Q: What is the starting design, and how does it sit on its target, a bacterial nucleotidyltransferase family protein?

Target: MSNISIKPTKIQSEADITRLLQSDPWRMDVLRTAEKLNLPDWWIGAGFLRNLVWDAIEGVKSTPTRDVDLVYFDNKNIAPETDWAYDEQMKAIYPDAEWEVRNQARMHYVNNFDPYTSAEDGIAHWVETATCVAVKIENESLKYLFCHGTDDLYELIARPIPLFTQPELLPTFYDRVEKKRWREKWPRLRVEL

Starting binder: MKYKDLSEKKRKELKVYALSIIKGSKQAPLEEPTEEELEELAERVYEAEKIEGPGYDLSDKDQ

Predicted structure:
Amino acid sequence: MSNISIKPTKIQSEADITRLLQSDPWRMDVLRTAEKLNLPDWWIGAGFLRNLVWDAIEGVKSTPTRDVDLVYFDNKNIAPETDWAYDEQMKAIYPDAEWEVRNQARMHYVNNFDPYTSAEDGIAHWVETATCVAVKIENESLKYLFCHGTDDLYELIARPIPLFTQPELLPTFYDRVEKKRWREKWPRLRVEL
Amino acid sequence: MKYKDLSEKKRKELKVYALSIIKGSKQAPLEEPTEEELEELAERVYEAEKIEGPGYDLSDKDQ
């Protein structure tokens, strides 16, 4: 069954998240594999971390995705062919993940934002506060980013970042919640502005 | 040189680049972009970078 019930867990700290990650062999393998590639300013972000936490809070194991959003920042080489070559390299090294390796130095164009200055800056512009999260591993030590804090992540709230409350961008937030079927995955999820 | 003056081949390459940005940005709707949306983004990227252009063409072109 793709939606297995488990005991709901209160997640309130980085230590709680670390316990979740360390009990997830697949996610730890993914992190260690990404460390080997060692791209400049790299992180694994978005659903990799958010879904782990939200599954635990809800007390479900939602339909598994093997999507891995590996981001990095290199403003000296923004060619998309470089990213596609990294996709293929990671697939060859660890085929048990759907790798998406993307340089944040070229991602600001879609909504005509100013150029980003780091991978963290790129992550901070993702649509939902709970999506603006990331993790990396360095010598078995887990490091985290929570670009807009952790309140919405810990409270199971889908909320657009302030930038995406603007009339032109707000439809993107609602489209993502609907198309990703978040209310079905996490029945207690609240959608707030 | 304006985006509209570019060869069909170059415009097609810029639309591939535009699609990669949409897919990788996590800042766009999940719906597939329309041809008009791809063209608009491709033009935006080209006009922003045309003097010093990104190096996503490996041929013997100007630097």

A: All structures and effects here are computed, with outcomes taken from how a model rates the predicted interface. The binder's first helix lies against target P80, W84 and R106–V110, and its second against target Y109–N112. The connecting loop reaches target W126 and K179, while the tail rests near target I78–P80.

Q: What happens when the binder takes K26I, Q27E and A48R together?

A: Predicted affinity is much higher, and this variant becomes the current lead. Binder A48 only grazed target Y109, whereas R48 packs against it and hydrogen-bonds to target N112 and the F113 backbone. In the loop, I26 gives up a salt bridge to target D69 but still packs there. E27 keeps hydrogen bonds to target N111 and Y116, trading one to H125 for one to W126. The mutations share the credit.

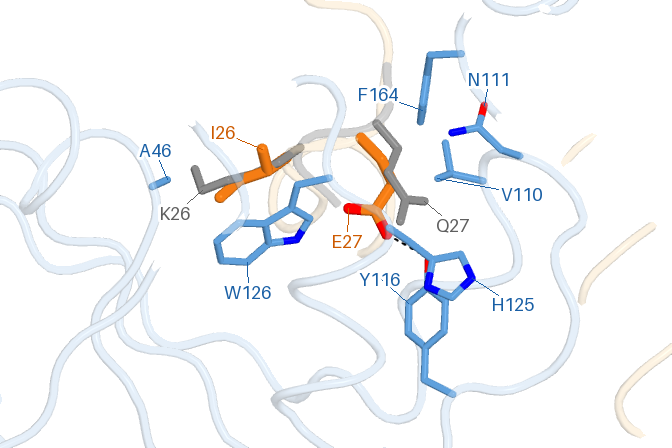
Q27E and K26I near target N111, Y116 and W126, with old side chains gray, new ones orange and target residues blue. Throughout, dashed lines are the polar contacts of just the one model drawn; the description keeps to bonds found in a majority of the models.

Q: What about R44N?

A: It brings a large predicted loss. Binder R44 hydrogen-bonds to the backbone of target Y109 and V110, which asparagine is probably too short to reach. The model cannot place this variant reliably.

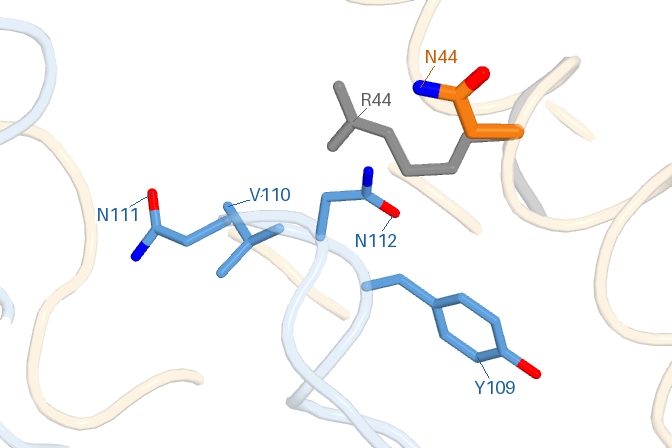
R44N overlaid on the earlier pose, beside target Y109–N112.

Q: And the same swap a turn further along, R48N?

A: Predicted affinity is lower. Binder N48 still packs against target Y109 but loses the hydrogen bonds to N112 and F113, suggesting that arginine's long polar reach matters.

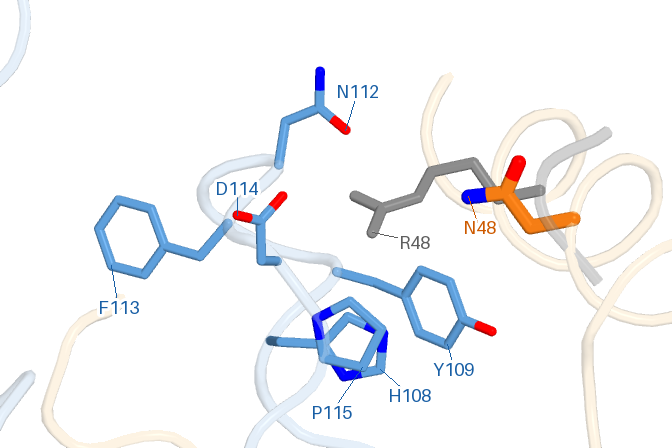
R48N with target Y109, N112 and F113.

Q: How does P54L fare?

A: It gives a predicted gain and joins the current lead. Binder P54 had no consistent contact in the previous lead, while leucine reaches target P115. Added nonpolar packing may help, as may a freer backbone.

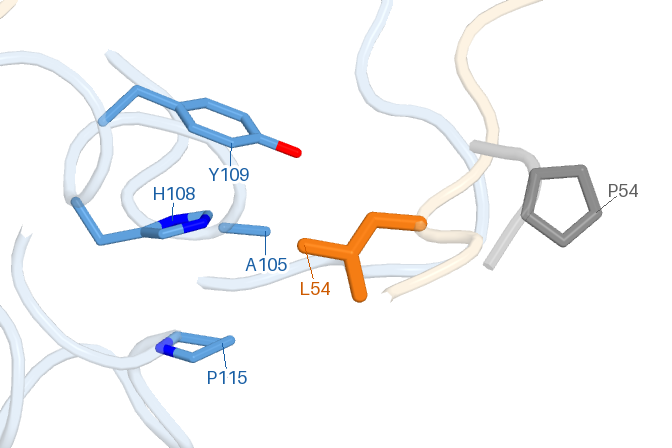
P54L near target Y109 and P115, with the old binder overlaid on the new pose.

Q: What does Y17L do?

A: The result is a predicted loss. Binder Y17 packs against both target P80 and R106, but the smaller leucine keeps only P80. Binder I21 also loses target M107, so the first helix may sit less snugly.

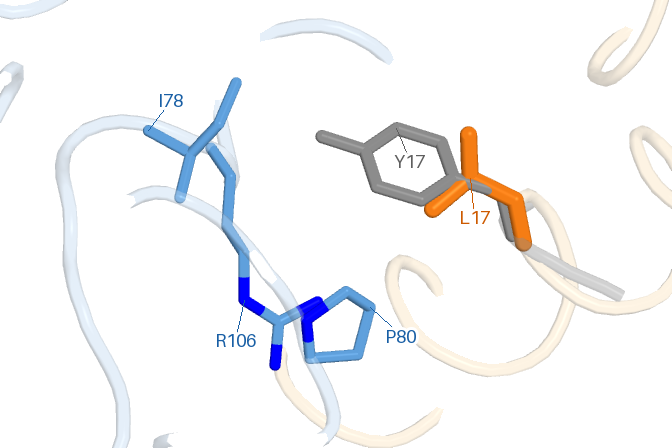
Y17L with target I78, P80 and R106.

Q: Suppose I21A, I22M and E52K come together?

A: Predicted affinity falls sharply. Alanine loses binder I21's packing on target M107 and Y109, and K52 leaves target P115, although M22 gains packing on target V110. Binder S20's hydrogen bond to target R106 also goes. Lost hydrophobic bulk at 21 is a plausible cause, but is not isolated.

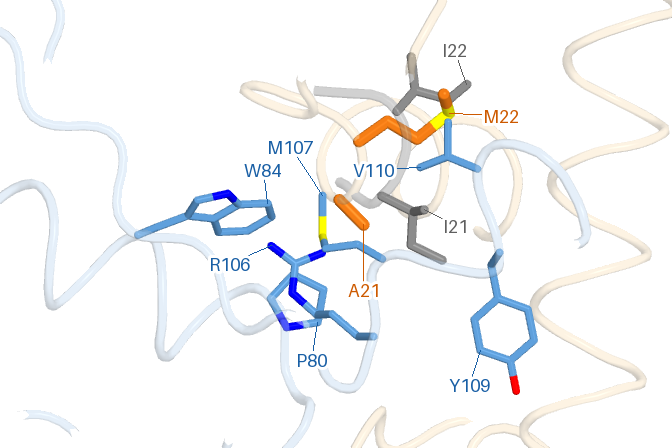
I21A and I22M near target R106, M107, Y109 and V110.

Q: What about L41F?

A: Predicted affinity is lower. The ring adds target V110 to the leucine's contact with Y109, but binder R44 loses its hydrogen bonds to their backbone, and binder S20 its bond to target R106. The bulk may displace these polar contacts.

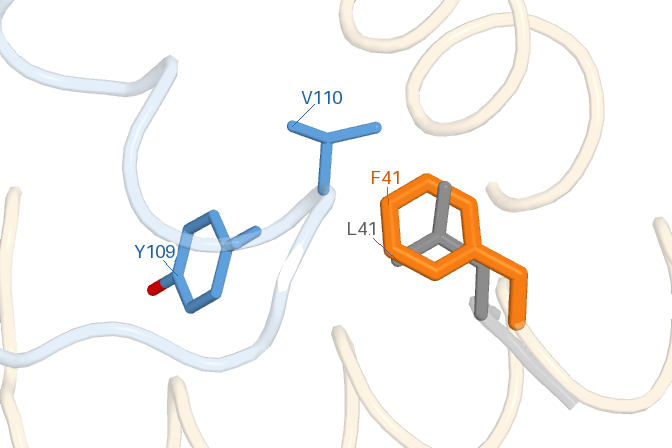
L41F beside target Y109 and V110.

Q: How do R44I, R48Q and E52D combine?

A: They produce a large predicted loss. Both binder arginines' hydrogen bonds to target Y109–F113 vanish, and the shorter D52 only brushes target P115. This fits the earlier single arginine replacements.

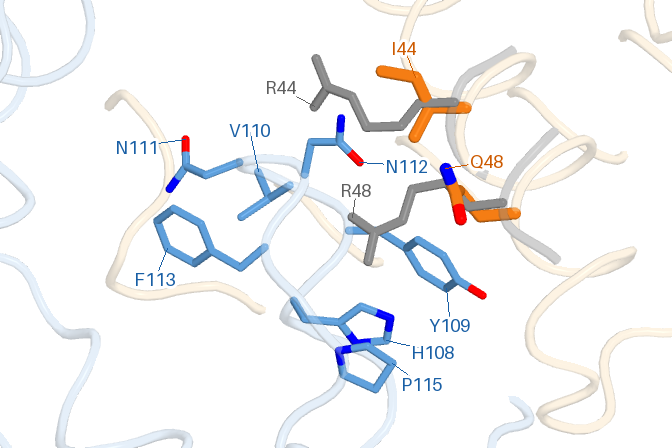
R44I and R48Q along target Y109–F113.

Q: What does E49L change?

A: Predicted affinity is about the same, so the current lead stays. Binder E49's hydrogen bond to target Y109 goes, while leucine packs against Y109 and I78. Nonpolar contact appears to make up for it.

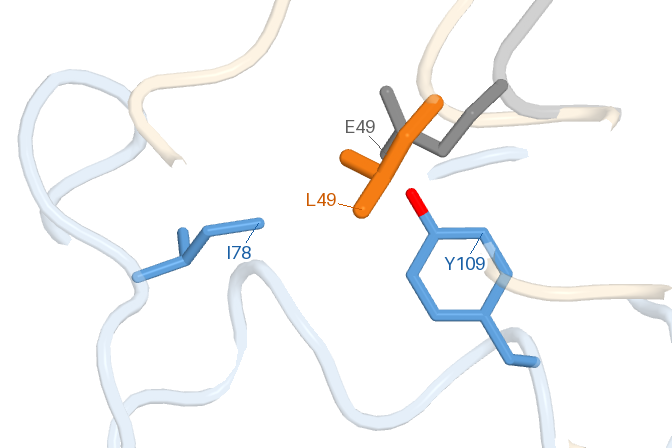
E49L with target I78 and Y109.

Q: And S59T?

A: There is no appreciable predicted change, and it is not kept. Neither side chain makes steady contact with the target from this spot in the tail.

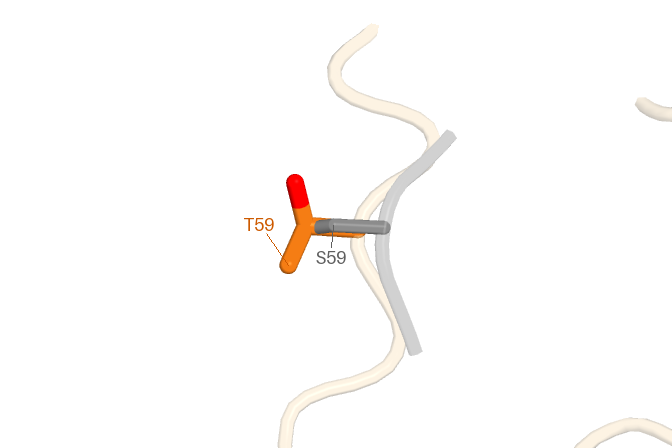
S59T, with no target residue close enough to draw.

Q: What follows from I22V, L30F and E52Y?

A: Predicted affinity is much lower. Binder V22 remains peripheral, F30 meets target R176, K179 and K180 as leucine did, and Y52 adds a hydrogen bond to target D114. However, binder E27 loses its bonds to target N111 and Y116. A shifted loop may be responsible, though no single mutation can be blamed.

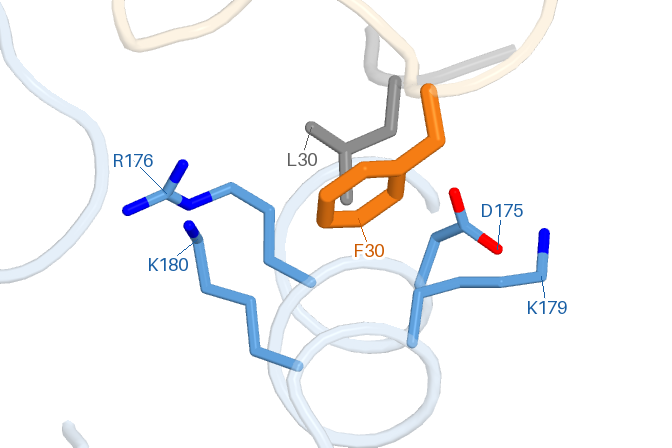
L30F near target R176, K179 and K180.

Q: How about G24N, E27F and E49F?

A: The predicted loss is large, with no dependable placement of the binder. Phenylalanine cannot reproduce binder E27's side-chain bond to target Y116 or E49's to target Y109, and N24 adds bulk near target M107. Any of these could contribute.

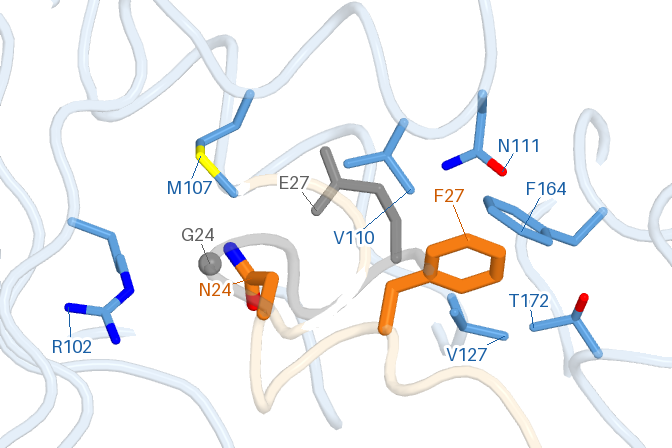
E27F and G24N near target M107, N111 and F164.

Q: What if Y17L and E49L return alongside V45I?

A: Predicted affinity is higher, and all three enter the current lead. Binder L17 keeps target P80, while I45 and L49 pack against target Y109. Binder I21 picks up target R106, and binder R44 gains a hydrogen bond to target N112. Alone, Y17L gave a predicted loss and E49L no change, so V45I or the combination may improve the fit. V45I has no separate test.

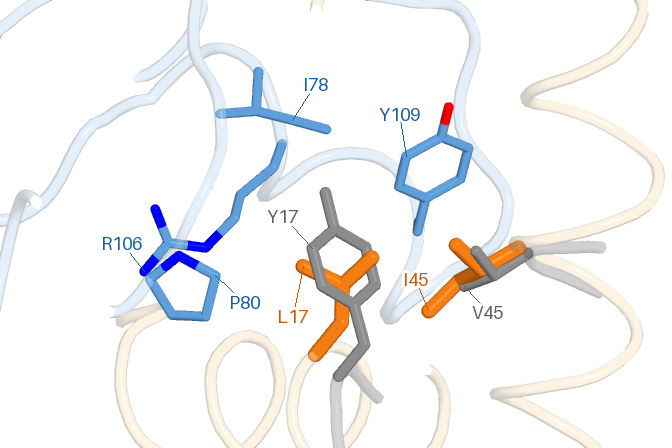
Y17L and V45I with target P80, R106 and Y109.

Q: What happens with G55D?

A: It gives a predicted loss. Binder G55 makes backbone hydrogen bonds with target N75 and I78, which aspartate exchanges for packing on target K76. Glycine's flexibility probably allows that close approach.

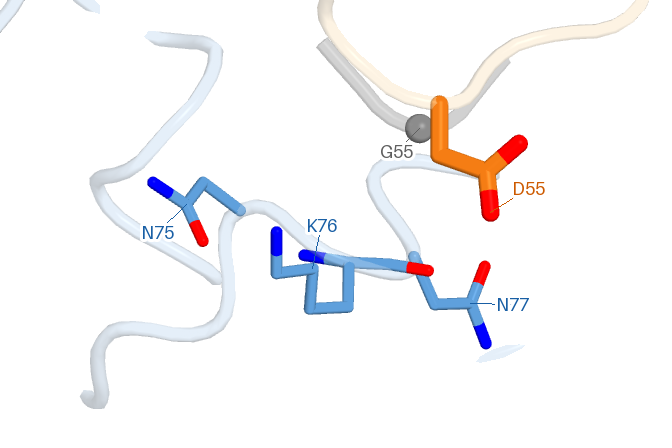
G55D beside target N75, K76 and N77.

Q: And E27W, L49M and Y56H?

A: Predicted affinity drops steeply. Binder W27 touches a broad patch, including target W126 and V127, but loses the hydrogen bonds to target N111 and Y116. M49 stays on target Y109, while H56 loses target I78. Extra packing seems a poor substitute for E27's bonds, though the mutations are not separated.

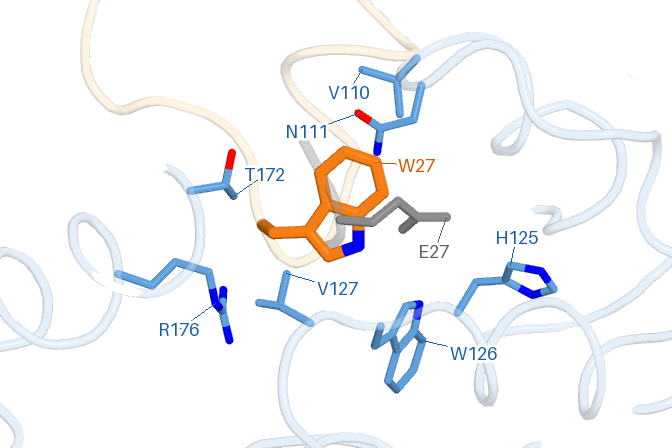
E27W among target N111, W126, V127 and R176.

Q: What does S25L do?

A: It causes a large predicted loss and leaves the binder's position uncertain. Binder S25 sits against target M107, where leucine may crowd the interface or distort the loop.

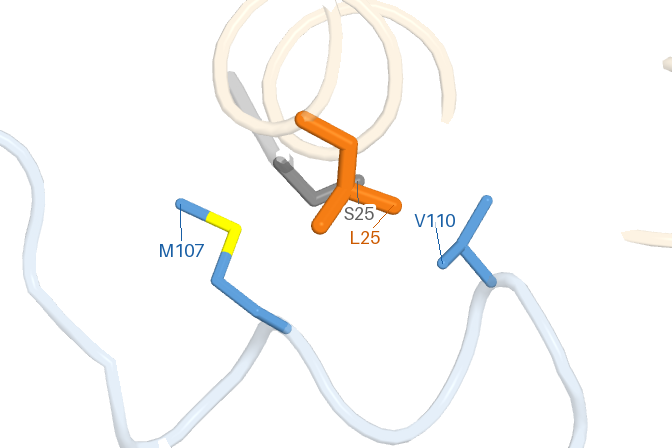
S25L overlaid on the earlier pose, near target M107 and V110.

Q: What about E31R, R44E and E52H?

A: Predicted affinity is far lower, and no reliable pose emerges. In the current lead, binder E31 forms a salt bridge with target K179, R44 hydrogen-bonds to target Y109 and N112, and E52 to target H108 and Y109. Both charge reversals could disrupt these pairings, and replacing R44 was already costly alone.

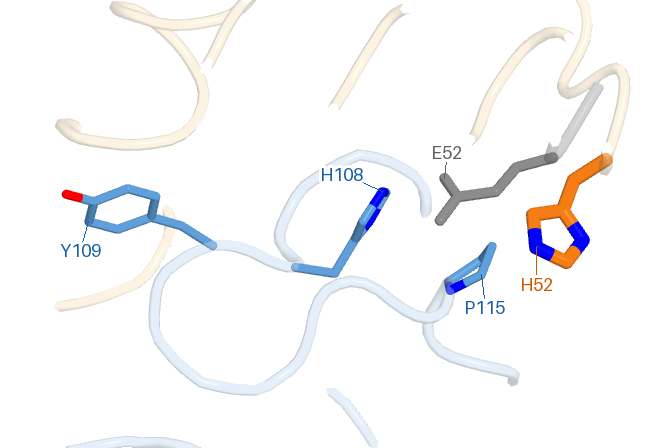
E52H with target H108, Y109 and P115.

Q: Which design comes out best overall?

A: It carries Y17L, K26I, Q27E, V45I, A48R, E49L and P54L, with a confidently modelled interface and much higher predicted affinity than the start.

Final binder: MKYKDLSEKKRKELKVLALSIIKGSIEAPLEEPTEEELEELAERIYERLKIEGLGYDLSDKDQ

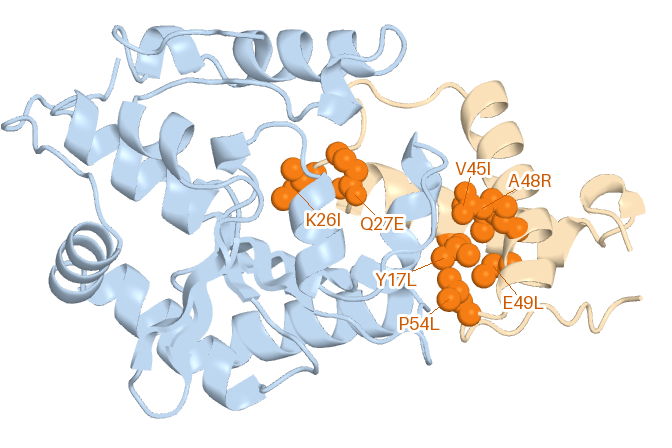
The final complex, with the target pale blue, the binder pale orange and side chains that differ from the start as orange spheres.

Q: What does this target want from a binder?

A: The predictions favor arginines at binder 44 and 48, long enough to hydrogen-bond along target Y109–F113. They also favor aliphatic side chains at binder 21, 45, 49 and 54 around target Y109, though the support for 21, 45 and 49 comes from combined mutations. Leucine at binder 17 is favored only alongside I45 and L49.

In the loop and tail, the best model has a small residue at binder 25, a glutamate at 27 bonding to target N111 and Y116, and a glycine at 55 for backbone pairing. The predictions argue against replacing either arginine, enlarging binder 25, 41 or 55 and, less directly, putting aromatics at 27. Added packing tends to disappoint when it costs these hydrogen bonds.